The target is a WG repeat-containing protein from Cytophagales, or possibly one domain of it.

Target sequence: MKTFSQLLLLGLVLQACFADHRVDVGLPKEYEACCGLQPVDFKHSNGSIYMPNVFTPNGDGINDLFYPFISDEILEVQGFTILSASGDTVIFSRPTVLYDRLNEFAWNGLRRDGTLYRGRFKYGMRVISKDFKLRLLEGEACSVLCEPGTKELKAKKGCFYPSQAGDSGKAGKVDSTLTNKETDCLK

Starting minibinder: GYRYDLDDYKKKKEYVLVVLLATDPDGNQEFIALKLDPGYTKEQVEGFTDEQFQAHVDEQNAQ

All structures and binding effects described here come from prediction rather than measurement.

## Step 1: K10N + L17K

K10N + L17K was predicted to diminish binding, so the starting design remained the reference. On the binder's first strand, K10 had formed a salt bridge with the target's E76, whereas N10 only grazed the target's Q78. On the second strand, K17 made its own bridge to E76 and kept L17's contact with the target's F132, but lost the one with I128. Moving the charge apparently did not make up for the lost hydrophobic packing, though either substitution could be responsible.

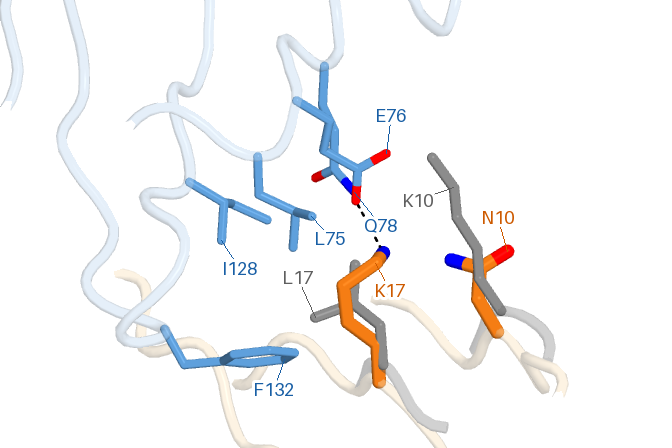
L17K and K10N near the target's E76, Q78, I128 and F132, with old side chains gray, new ones orange and target residues blue. Dashes in these pictures mark polar contacts in a single prediction; the description keeps to bonds found in a majority of the models.

## Step 2: K12E + I32V + K35A

This trio was far inferior by the score and was dropped. The model could no longer place the binder reliably. In the reference, loop residue K12 paired with the target's E76, while on the third strand K35 lay against F132 and I32 just brushed L134. Putting a negative charge beside E76 is a likely problem, but shortening K35 may also have hurt.

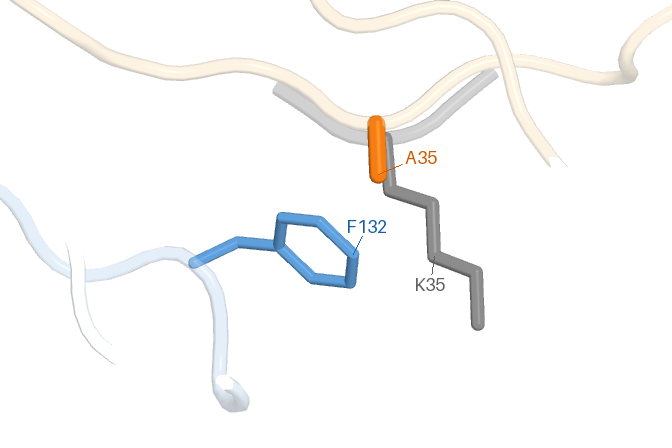
K35A beside the target's F132.

## Step 3: D8N + Y15M

D8N + Y15M was expected to enhance affinity and became the reference. In the binder's loop, methionine took over tyrosine's contact with the target's F132. On the first strand, neutral N8 remained as marginal to the target's Q78 and R126 as the aspartate had been. Elsewhere, the binder's K10 gained packing against E76 and its L17 lost touch with I128. These small shifts don't explain the gain or show which substitution produced it.

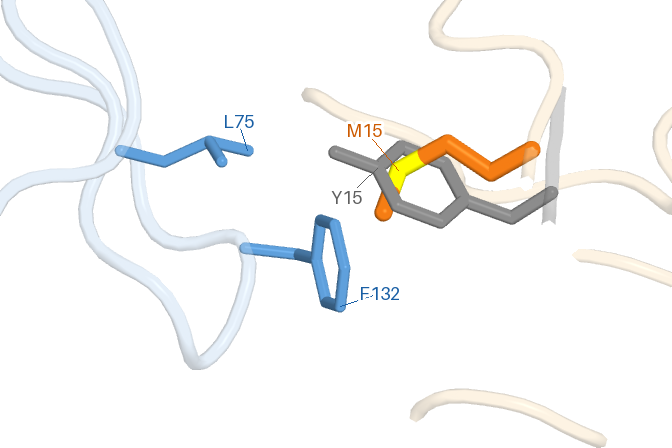
Y15M with the target's L75 and F132.

## Step 4: N8E + V19L

A large drop in predicted binding followed N8E + V19L, and neither was kept. No dependable bound arrangement emerged. The binder's V19, on the second strand, had rested against the target's R126 and L134, and leucine may be too long for that space. The new negative charge at position 8 is also a suspect.

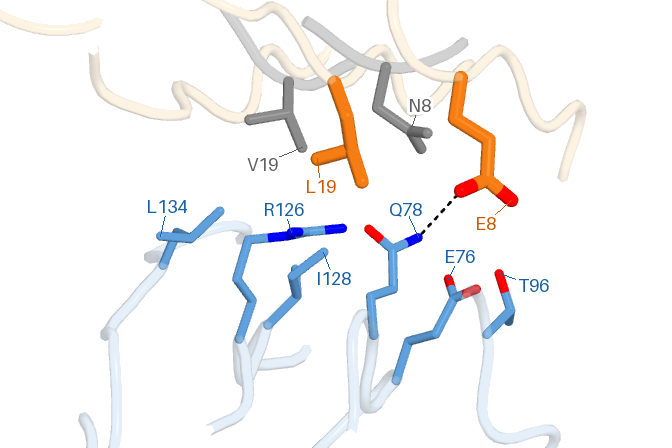
V19L and N8E among the target's E76, Q78, T96, R126, I128 and L134.

## Step 5: N8R

N8R alone was predicted to destabilize the complex severely and was discarded. The binder's N8 had only skimmed the target's Q78 and R126, yet with arginine the docking became uncertain. A long, positive side chain may crowd this spot or repel R126. Even a position with little contact can limit what fits.

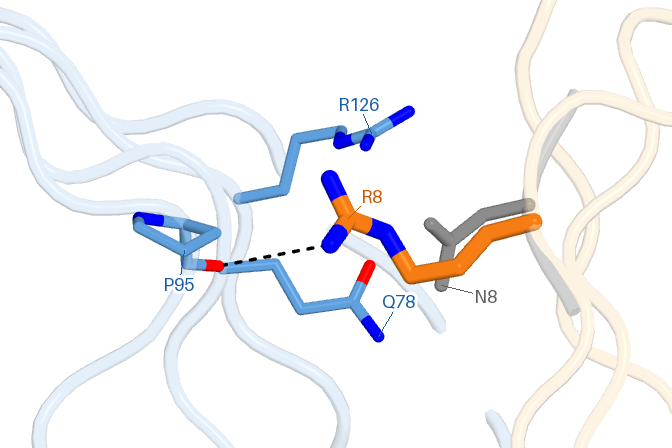
N8R near the target's Q78, P95 and R126.

## Step 6: M15F

M15F was superior by the score and was carried forward. Methionine had packed against the target's F132, while phenylalanine reached both F132 and L75, and the binder's L17 recovered its contact with I128. A nonpolar ring seems well suited to spanning the two target residues. The original tyrosine had packed only against F132, so an aromatic ring alone did not guarantee that fit.

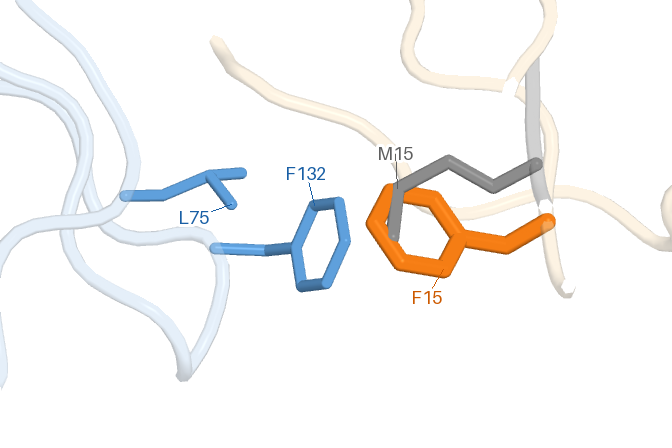
M15F with the target's L75 and F132.

## Step 7: V19T

V19T was expected to reduce affinity, leaving the reference unchanged. Threonine resembles valine in shape but replaces a methyl group with a hydroxyl. It formed a hydrogen bond to the target's Q78 and gave up the packing against R126 and L134. In this setting, the polar contact was apparently worth less than the packing it replaced.

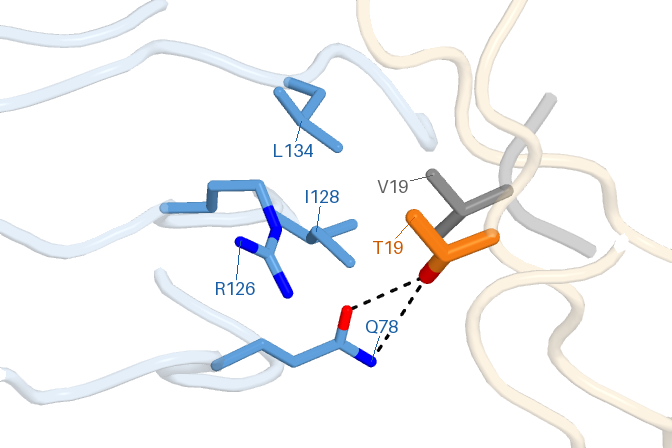
V19T among the target's Q78, R126, I128 and L134.

## Step 8: K10R + V19T + F31W

Together, K10R + V19T + F31W were predicted to boost binding greatly, and all three entered the reference. The binder's R10 preserved the salt bridge and packing with the target's E76, and T19 again hydrogen-bonded to Q78. On the third strand, W31 kept phenylalanine's contacts with L134 and L136 and also reached R126. The binder's N8 now lay against Q78 and hydrogen-bonded to T96, while its K12 added packing against E76.

Since V19T had been unfavorable alone, the gain evidently needed at least one of its partners. The larger tryptophan may cover the surface that valine left exposed, making threonine's hydrogen bond affordable, but neither F31W nor K10R was tried separately.

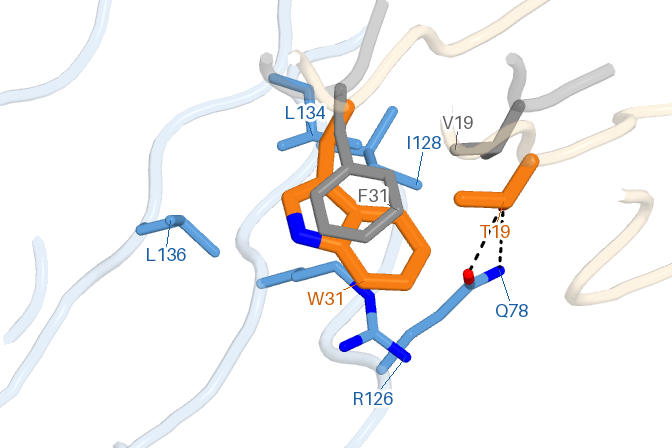
F31W and V19T with the target's Q78, R126, I128, L134 and L136.

## Step 9: A33W

Expected affinity fell sharply with A33W, which was set aside. The binder's A33, on the third strand, had nestled against the target's I128, F132 and L134. With tryptophan there, no convincing complex was found. Alanine's single methyl group probably lets the strand sit close to this hydrophobic patch, leaving no room for a double ring.

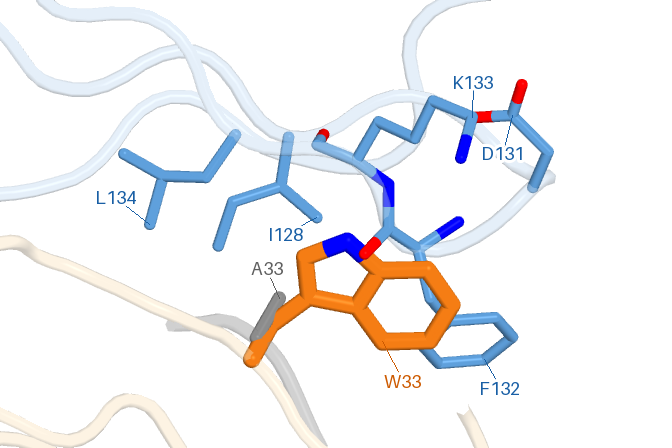
A33W overlaid on the reference pose, near the target's I128, F132 and L134.

## Step 10: K12I

K12I was far inferior by the score, so lysine stayed. The binder's K12 had both packed against the target's E76 and formed a salt bridge with it, but isoleucine made no lasting contact. The binder's N8 also lost its hydrogen bond to T96, although R10 now touched that residue. The loop position appears to need lysine's reach and positive charge, even with R10 already paired to the same glutamate.

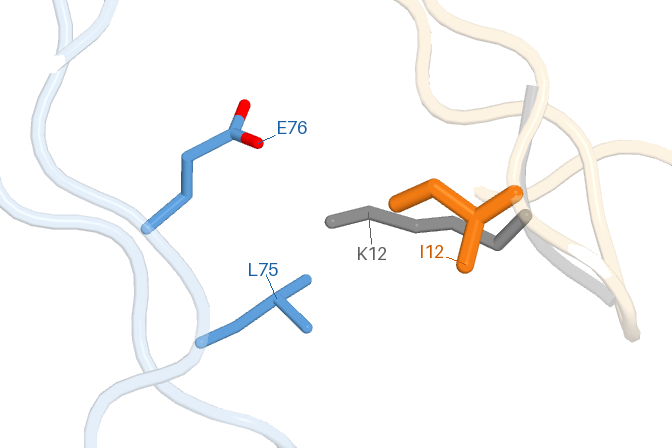
K12I near the target's L75 and E76.

## Step 11: K35R

K35R left predicted binding essentially unchanged and was not adopted. Like lysine, arginine lay against the target's F132. Both have a long hydrocarbon stem and a positive tip, so either can plausibly cover an aromatic ring while keeping its charge in water.

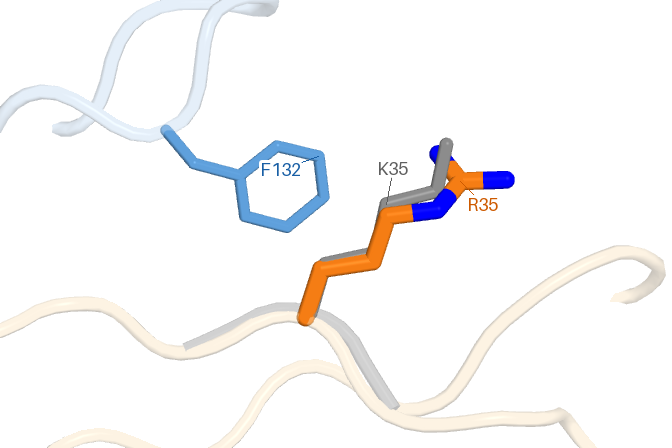
K35R beside the target's F132.

## Step 12: D7L + T19H

D7L + T19H was predicted to destabilize the complex greatly, and the reference stood. The variant had no well-defined position on the target. Leucine cannot make the salt bridge that D7, on the binder's first strand, formed with the target's R126. Histidine is bulkier than threonine and may not fit where T19 bonded to Q78. Either change could account for the result.

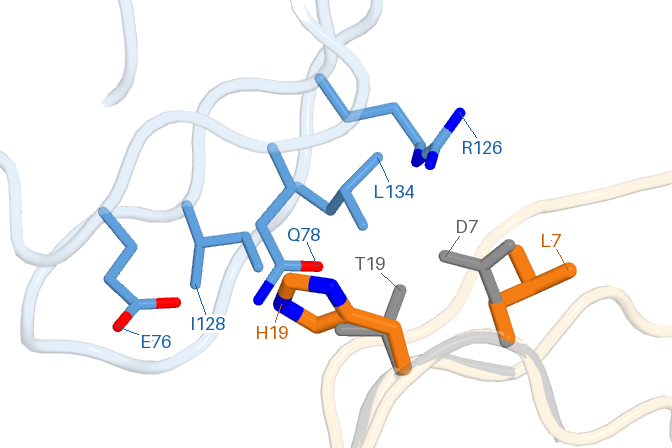
T19H and D7L overlaid on the reference pose, near the target's E76, Q78, R126, I128 and L134.

## Step 13: R10T + A33V + K35R

This combination was expected to reduce affinity substantially and was rejected. T10 still touched the target's E76, but with a hydrogen bond in place of the salt bridge. V33 kept I128 and L134 and lost F132, which R35 still contacted. The binder's K12 and L17 both picked up L75 while losing packing against E76 and I128, respectively. K35R had been neutral alone, which points toward the missing charge at position 10, the extra bulk at 33, or both.

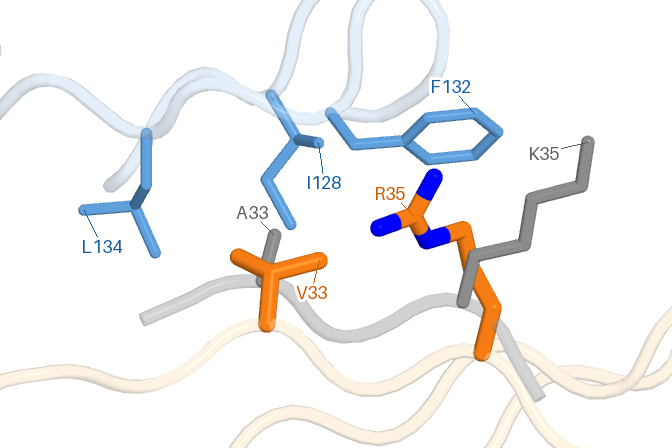
A33V and K35R with the target's I128, F132 and L134.

## Step 14: T19I

Predicted binding diminished sharply with T19I, so threonine was retained. Isoleucine packed against the target's Q78, I128 and L134 but could not hydrogen-bond to Q78. The binder's N8 lost its hold on Q78 and T96, and its K12 lost packing against E76. Valine had beaten threonine in an earlier background, so nonpolar character alone is an unlikely cause. Isoleucine's extra carbon, with W31 now nearby, may have pushed the polar contacts out of alignment.

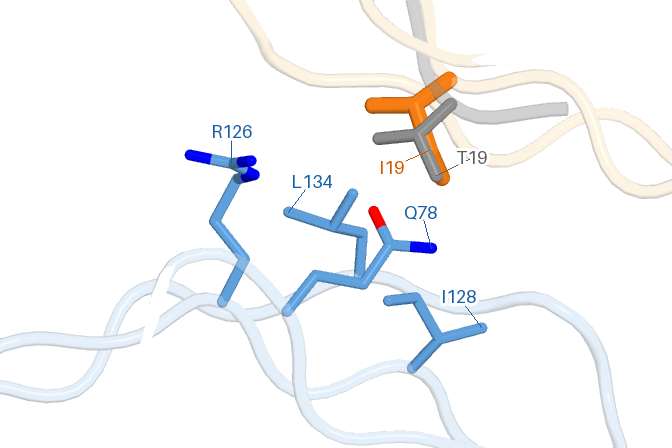
T19I among the target's Q78, R126, I128 and L134.

## Step 15: L17W

L17W was far inferior by the score and was not kept. Tryptophan retained leucine's contacts with the target's E76, I128 and F132 and added L75. However, the binder's R10 lost packing against E76, and its N8 traded packing on Q78 and the T96 hydrogen bond for a hydrogen bond to Q78. The large ring seems to have gained surface at its neighbors' expense.

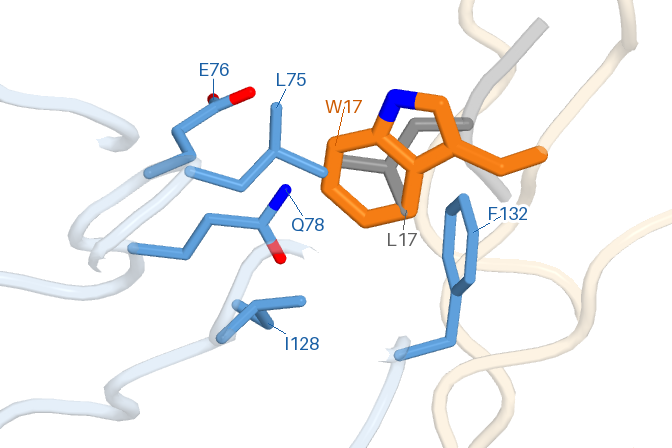
L17W with the target's L75, E76, Q78, I128 and F132.

## What the target wants

The best design came from step 8. It differed from the start by D8N + K10R + Y15F + V19T + F31W and was far superior by the score, with a confidently modelled interface.

Final sequence: GYRYDLDNYRKKKEFVLVTLLATDPDGNQEWIALKLDPGYTKEQVEGFTDEQFQAHVDEQNAQ

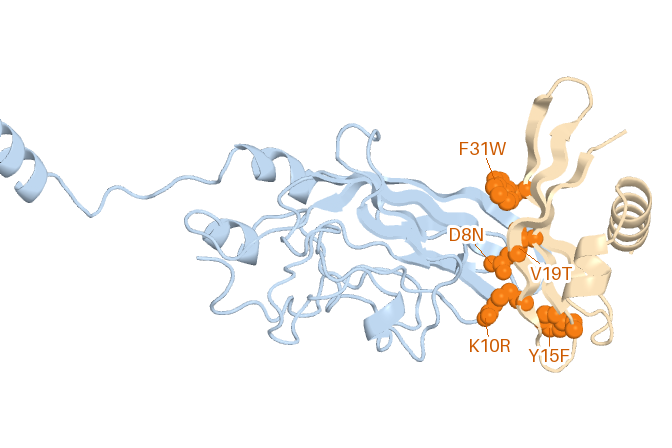
The final complex, with the target pale blue, the binder pale orange and side chains that differ from the start as orange spheres.

The predictions favor a close fit over the target's hydrophobic patch of L75, I128, F132, L134 and L136. On the binder, that means aromatic rings at 15 and 31, a medium-sized leucine at 17 and a tiny alanine at 33. Either lysine or arginine at 35 can lie against F132.

Beside the patch, they favor complementary charges, with the binder's R10 and K12 on the target's E76 and its D7 on R126. Small polar residues complete the interface: the binder's N8 hydrogen-bonds to T96 and the P95 backbone, and its T19 to Q78, although threonine was favored only in the company of R10 and W31.

The predictions argue against removing those salt bridges, placing a long charged side chain at 8, or adding bulk at 17, 19 or 33. Larger residues at 17 and 19 touched more of the target, yet disturbed neighboring contacts and lowered expected affinity.